Scientist: The target is a HepT-like domain-containing protein, with this sequence: MDKLHKQIRAEEENVEIALGNLKQTIEREEKTVIELAAIGTFLHNIYNGVENILKQIIVANGGELPMSGTWHKDLLNLSVSMGIISEELSDELYRYLTFRHFFVHAYGFMIEETQLEDLVNDIPEIWSQFLSETENYLKE

The starting design is a 71-residue minibinder: SEELRRLKARIFHVVKILLFLRARRRQVEGMTFEEVRAMVKEYIAELNEEYPEFPADISDEEIDALIEIFQ

The two are predicted to dock like this:
Amino acid sequence: MDKLHKQIRAEEENVEIALGNLKQTIEREEKTVIELAAIGTFLHNIYNGVENILKQIIVANGGELPMSGTWHKDLLNLSVSMGIISEELSDELYRYLTFRHFFVHAYGFMIEETQLEDLVNDIPEIWSQFLSETENYLKE
Amino acid sequence: SEELRRLKARIFHVVKILLFLRARRRQVEGMTFEEVRAMVKEYIAELNEEYPEFPADISDEEIDALIEIFQ
Repeated sequence: MDKLHKQIRAEEENVEIALGNLKQTIEREEKTVIELAAIGTFLHNIYNGVENILKQIIVANGGELPMSGTWHKDLLNLSVSMGIISEELSDELYRYLTFRHFFVHAYGFMIEETQLEDLVNDIPEIWSQFLSETENYLKE
Repeated sequence: SEELRRLKARIFHVVKILLFLRARRRQVEGMTFEEVRAMVKEYIAELNEEYPEFPADISDEEIDALIEIFQ
């Protein structure tokens, strides 16, 4: 029984639920402040799930988790240096880290649909790429 | 401005409600829509006690939308 794979699968399911919530929200005909805040919340939840998966892979493969005040960025950099994800994927994920930092500290004060549009449009393919790259890392 | 302050408060409350529901997702899966609505209304009352300077202004229709979006 592979404990790591079960832990990762559980977090992947959480991300996939947030992706489903996101899809339902963007399909609503009107995007009031309610829908925009919900979109931000689900993007935040998706990114947290990505970080949790990276943490589990790093620890399972002998890495030490960053503990500095810049630990979010350090986590992405470590994941690249260990070969868990590509630099290209890390650059894409950094866009979501930047949004998360802004969202958490601003509580979505300046949330407008156009600011979120690229993040929302890109996240399904980024998630698919993340799954592919982490699976490739783990299959040996 | 007062208009901007009210917008910020509304966004704050929406985010808190969605995070509240996420934290209790498994409990919520076993509940009827009416039960979830009651739980959310109780949480809103708690938020209003904790943040009396920013009382929640979330309509019943908006509560229902949040529950639908979550589920």

Where do they meet?

Colleague: The site is mostly helical. Binder helix 1 lies along the target's Val33, Ile34, Ala37, Ala38 and Thr41, reaching Phe103 and the Phe109 loop on one side and Asn45 and Ile17 on the other. Binder helix 3 also covers Ile34, and its far end meets the target's Asn21, Thr25, Arg28 and Phe42. All structures and binding outcomes here are computed, so experiments might tell a different story.

Scientist: The first round is p.Phe70Glu, at the end of binder helix 3. How does it fare?

Colleague: It is a poorer predicted binder than the start, which remains the current lead. The backbone of Phe70 hydrogen-bonds to the target's Asn21, whereas the glutamate variant cannot be placed with confidence. A charge may be a poor substitute for the nonpolar ring, but there is no reliable structure to confirm that.

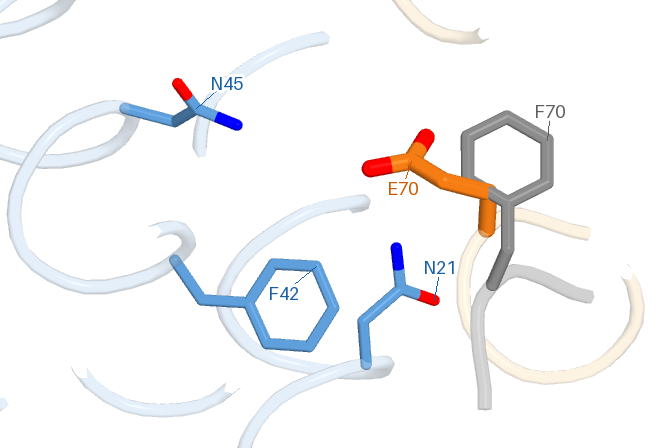
Here p.Phe70Glu is shown with the old side chain in gray, the new one in orange, and target residues Asn21, Phe42 and Asn45 in blue. The close-ups each come from a single predicted structure, whose polar contacts are dashed; the description keeps to bonds found in a majority of the models.

Scientist: What about p.Phe70Tyr at the same position?

Colleague: Predicted binding is weaker, so phenylalanine stays. Tyrosine adds only a hydroxyl, yet the arrangement with a backbone bond to the target's Asn21 gives way to an uncertain one. An aromatic ring alone is apparently not enough.

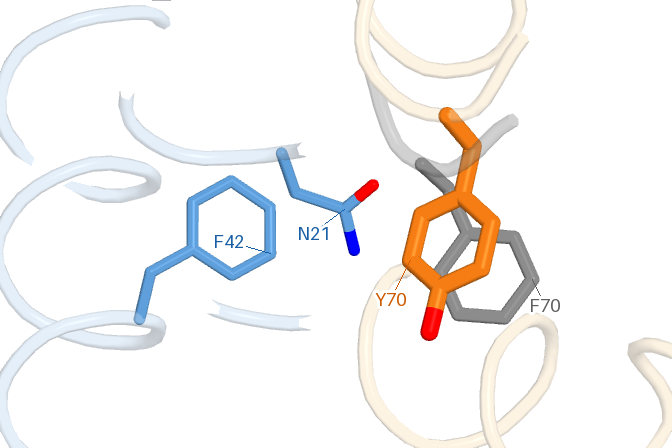
The mutation p.Phe70Tyr appears beside target residues Asn21 and Phe42.

Scientist: Moving to binder helix 1, what does p.Leu7Arg do?

Colleague: It makes a far better predicted binder, which becomes the current lead. Leucine rests against the target's Val33. Arginine keeps that contact and adds hydrogen bonds to the target backbone at Phe109 and Ile111, while the binder's Arg10 gains contact with Val33. Arginine probably suits this spot because its hydrocarbon stem can stand in for leucine while its tip donates hydrogen bonds to the loop's carbonyls.

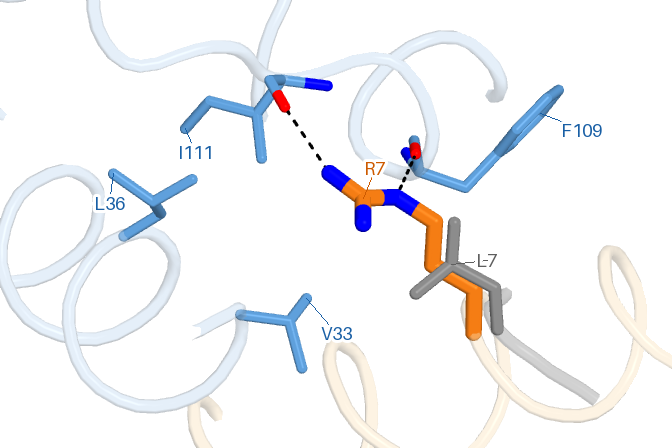
Target residues Val33, Leu36, Phe109 and Ile111 are drawn around p.Leu7Arg.

Scientist: With Arg7 carried forward, how does p.Leu4Trp near the start of that helix compare?

Colleague: Predicted binding is about the same, and the mutation is not kept. Leucine touches the target's Phe109, and tryptophan reaches Met110 as well. Covering more of this loop with a large ring seems to add little.

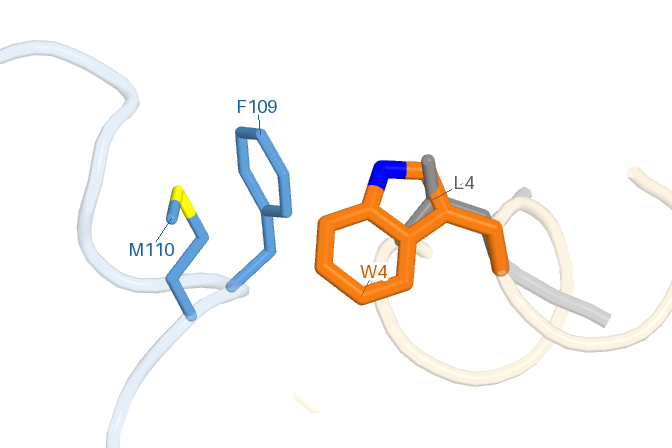
This view shows p.Leu4Trp with the target's Phe109 and Met110.

Scientist: And p.Arg10Met, further along helix 1?

Colleague: It is roughly level by the score, so Arg10 stays. Both side chains lie against the target's Val33 and Ile34. That suggests the contact comes from arginine's stem, which methionine can mimic, and depends little on charge.

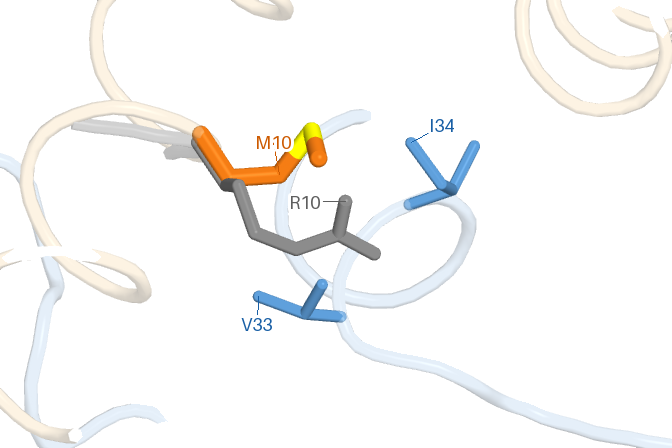
The target's Val33 and Ile34 appear with p.Arg10Met.

Scientist: What happens with p.Leu66Tyr in binder helix 3?

Colleague: Predicted binding is much weaker, and the current lead stands. Leucine makes a nonpolar contact with the target's Ile34, but with tyrosine no dependable binding arrangement emerges. The longer, rigid ring may not fit the space that leucine occupies.

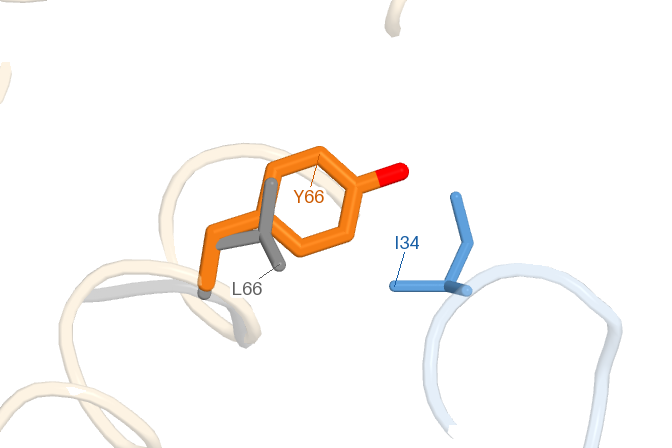
The p.Leu66Tyr variant is laid onto the earlier design's pose, beside the target's Ile34.

Scientist: The next round is p.Arg25Leu, late in helix 1. What is the result?

Colleague: It is inferior by the score and is dropped. Arginine and leucine both contact the target's Ile17, so the contacts don't explain the difference. A hydrophobic neighbour does not automatically call for a more hydrophobic side chain.

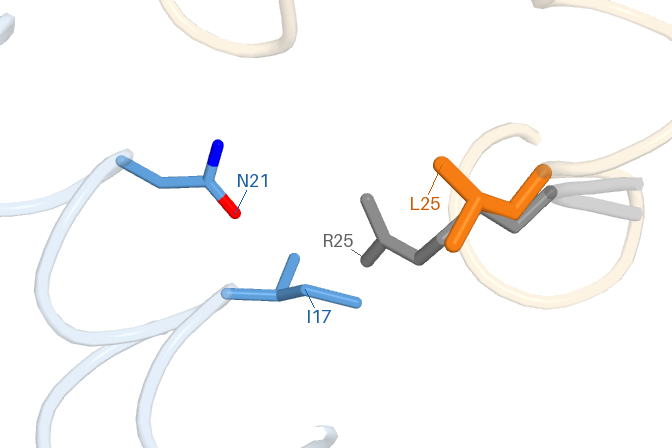
The mutation p.Arg25Leu is drawn with target residues Ile17 and Asn21.

Scientist: Back at binder position 10, how does p.Arg10Leu do?

Colleague: There is no real change in predicted binding, and the current lead keeps arginine. Leucine preserves the contacts with the target's Val33 and Ile34, although the binder's Val14 loses touch with Ile34. Together with methionine, this points to a tolerant position where several kinds of aliphatic surface serve.

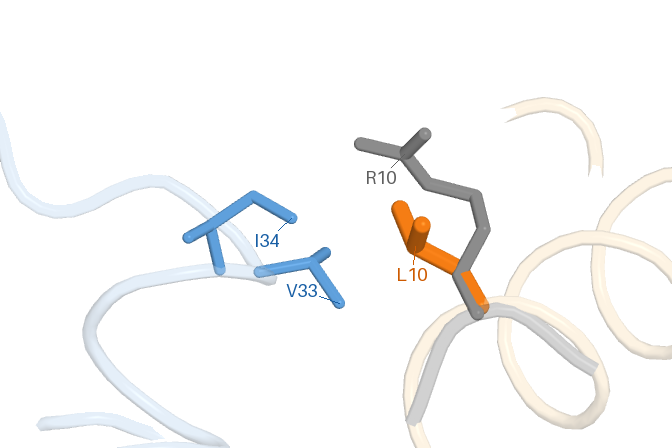
Here p.Arg10Leu sits beside the target's Val33 and Ile34.

Scientist: What does p.Phe70Tyr give now that the binder carries Arg7?

Colleague: A much poorer predicted binder, so it is set aside. Where Phe70 has a backbone hydrogen bond to the target's Asn21, tyrosine only grazes that residue. The binder's Ile69 also loses its backbone bond to Asn21, and its Arg10 loses contact with the target's Val33. Accommodating the hydroxyl may shift the end of helix 3.

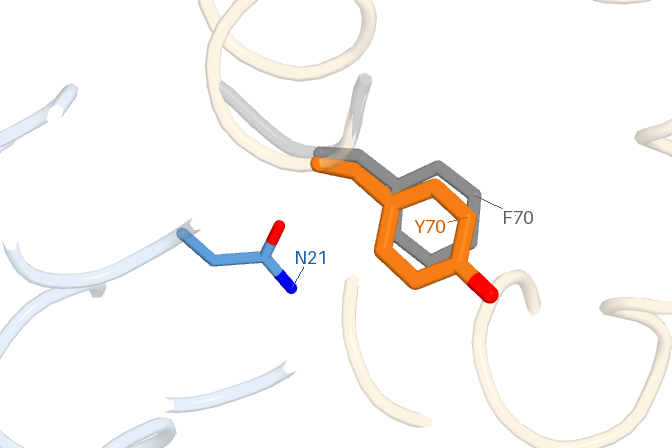
The target's Asn21 is shown with p.Phe70Tyr.

Scientist: And an aliphatic side chain there, p.Phe70Leu?

Colleague: That is far inferior by the score, and Phe70 is retained. Leucine contacts the target's Phe42, but the backbone bonds from binder positions 69 and 70 to Asn21 disappear, as does Ile69's contact with the target's Thr25. Given the glutamate and tyrosine results too, phenylalanine's particular shape and nonpolar character probably help position this stretch of backbone.

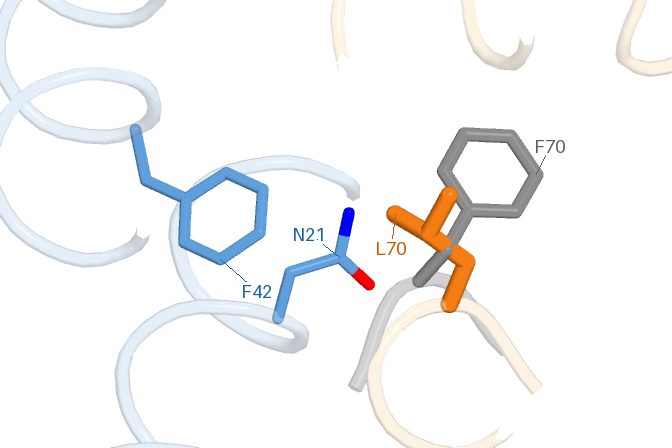
This close-up shows p.Phe70Leu with target residues Asn21 and Phe42.

Scientist: How about p.Val14Thr, in the middle of helix 1?

Colleague: Predicted binding weakens, so valine stays. The residues have similar shapes, and both touch the target's Ile34 and Ala37. Threonine swaps a methyl for a hydroxyl, so the likely cost is holding a polar group against side chains that cannot hydrogen-bond to it.

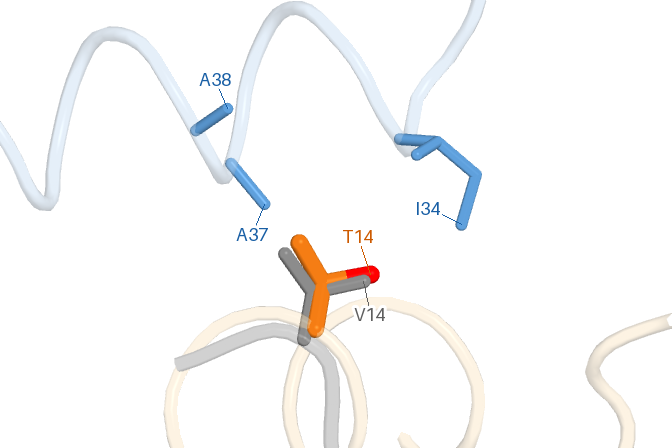
Target residues Ile34, Ala37 and Ala38 accompany p.Val14Thr.

Scientist: About two turns further on comes p.Arg22Tyr. What follows?

Colleague: The variant is a far poorer predicted binder and is not kept. In the current lead, Arg22 lies against the target's Asn45 and hydrogen-bonds to it. Tyrosine still touches Asn45, adds the target's Ala18, and bonds instead to the backbone of the target's Asn14. The binder's Arg25 also gains a bond to Asn14. However, binder residues Ile69 and Phe70 lose their backbone bonds to Asn21, and the losses seem to outweigh the new contacts.

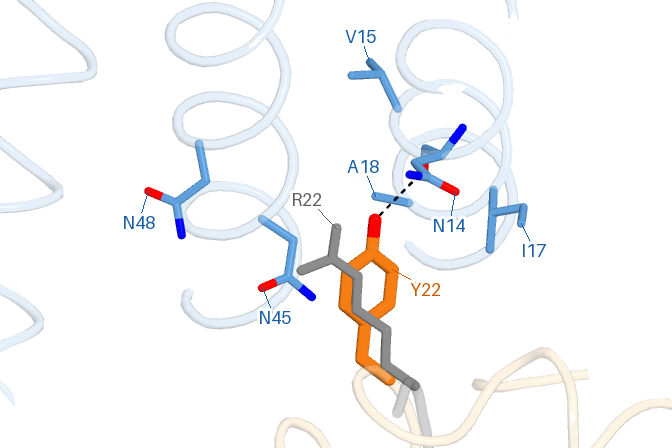
The mutation p.Arg22Tyr is shown among target residues including Asn14, Ile17, Ala18 and Asn45.

Scientist: What is the outcome of p.Glu62Tyr in helix 3?

Colleague: Much weaker predicted binding, which leaves the current lead in place. Glutamate leans against the target's Ile34, presumably through its methylene groups, while the tyrosine variant's position on the target is uncertain. Either the added bulk or the lost charge could be responsible.

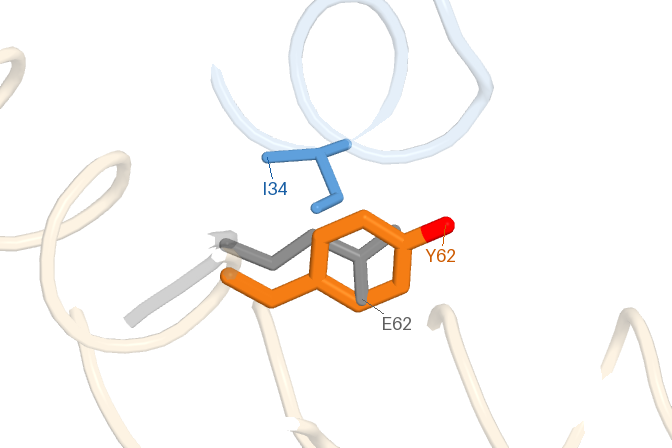
Here p.Glu62Tyr appears with the target's Ile34.

Scientist: And p.Gln71Asp, in the loop at the binder's C-terminus?

Colleague: By the score it is far inferior, so Gln71 remains. Glutamine only brushes the target's Asn21 and Gln24, and aspartate brushes Gln24 alone. Such faint contacts don't account for so large a drop, though extra negative charge may be unwelcome at this end of the binder.

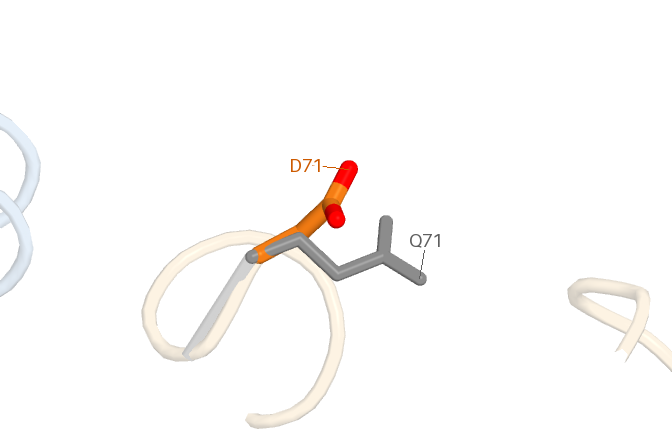
The mutation p.Gln71Asp is shown with no target residue close enough to be drawn.

Scientist: How does p.Ile69Tyr, near the end of helix 3, compare?

Colleague: It is a much poorer predicted binder, and isoleucine stays. Ile69 nestles among the target's Thr25, Arg28 and Phe42, with its backbone bonded to Asn21. The tyrosine variant has no trustworthy placement, plausibly because a niche suited to a compact, branched side chain cannot take a long ring.

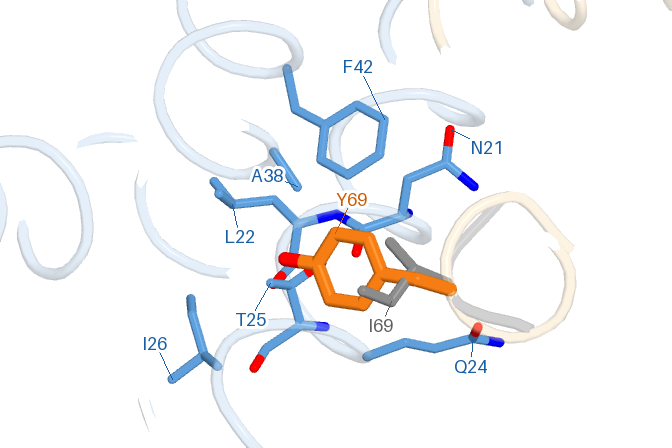
The p.Ile69Tyr variant is overlaid on the earlier design's pose, among target residues including Asn21, Thr25, Ala38 and Phe42.

Scientist: Returning to helix 1, what does p.Leu19Gln do?

Colleague: Predicted binding is stronger, and this variant, still carrying Arg7, becomes the current lead. Leucine contacts the target's Thr41. Glutamine keeps that contact and adds a hydrogen bond to Asn45. This part of the target helix is polar, so an amide that can pair with asparagine is probably the better match.

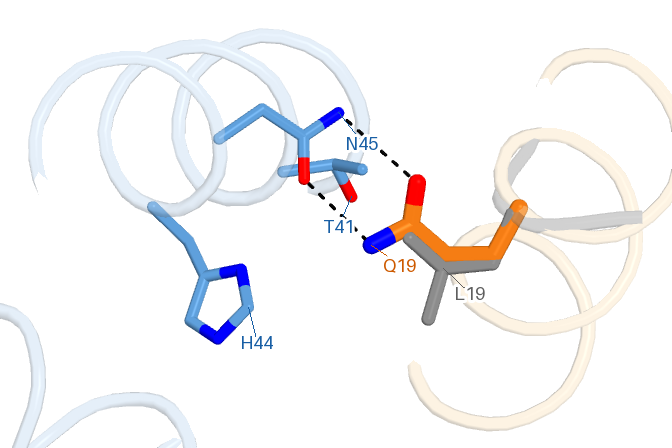
Target residues Thr41, His44 and Asn45 are drawn with p.Leu19Gln.

Scientist: What if that position then changes by p.Gln19Val?

Colleague: The result is inferior by the score, so Gln19 is carried forward. Valine makes no persistent contact with the target, giving up both Thr41 and the bond to Asn45. It seems too short to span a gap that leucine and glutamine both cross, and its side chain cannot hydrogen-bond.

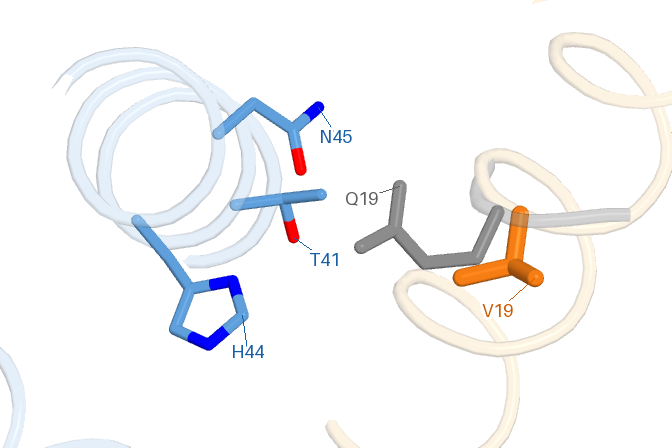
This view shows p.Gln19Val with the target's Thr41, His44 and Asn45.

Scientist: With Arg7 and Gln19 both in the binder, how does p.Leu66Tyr fare?

Colleague: Predicted binding is again far weaker, and Leu66 stays. As before, leucine rests against the target's Ile34 and the tyrosine variant cannot be reliably positioned. The same result in both backgrounds suggests a local mismatch that the added bond from helix 1 does not offset.

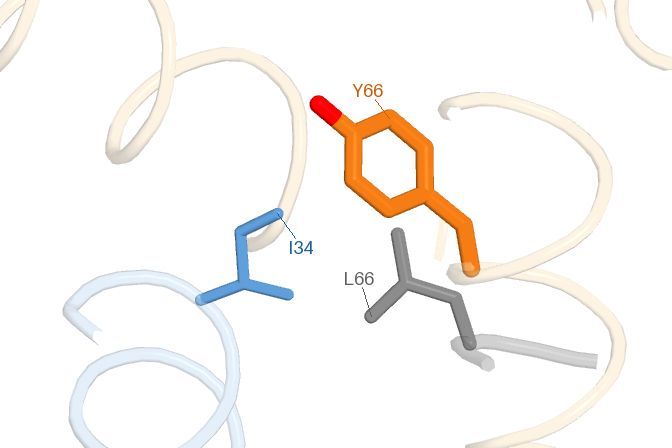
The target's Ile34 is shown with the p.Leu66Tyr variant superimposed on the earlier design's pose.

Scientist: Which design ranks highest overall?

Colleague: The one combining p.Leu7Arg and p.Leu19Gln. It is a far better predicted binder than the start, and its interface is modelled with confidence. Its sequence is: SEELRRRKARIFHVVKILQFLRARRRQVEGMTFEEVRAMVKEYIAELNEEYPEFPADISDEEIDALIEIFQ

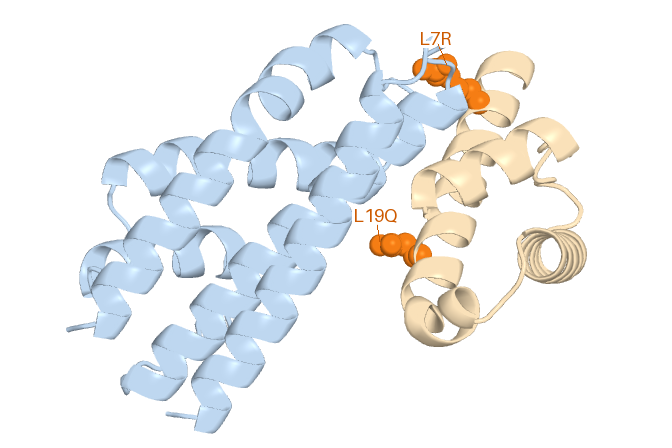
The whole final complex has the target in pale blue, the binder in pale orange, and the side chains that differ from the start as orange spheres.

Scientist: So what does this target want from a binder?

Colleague: The predictions favor a nonpolar centre flanked by side chains that make hydrogen bonds without giving up packing. On binder helix 1, that means arginine at position 7 to reach the backbone of the target's Phe109 loop, and glutamine at 19 for the target's Thr41 and Asn45. Between them, valine is preferred to threonine at 14. The binder's Ile11, Val15 and Leu18 complete that surface, though their roles are untested. Arginine is favored over tyrosine at 22 and over leucine at 25, while positions 4 and 10 tolerate the hydrophobic replacements tried.

On helix 3, the predictions favor Glu62 and Leu66 against the target's Ile34, and Ile69 and Phe70 with their backbones bonded to the target's Asn21. The binder's Glu68 adds a salt bridge to the target's Arg28, also untested. The changes to avoid in this region are tyrosine at 62, 66, 69 or 70, glutamate or leucine at 70, and aspartate at 71. A new contact appears to be a poor trade when it costs the backbone bonds to Asn21.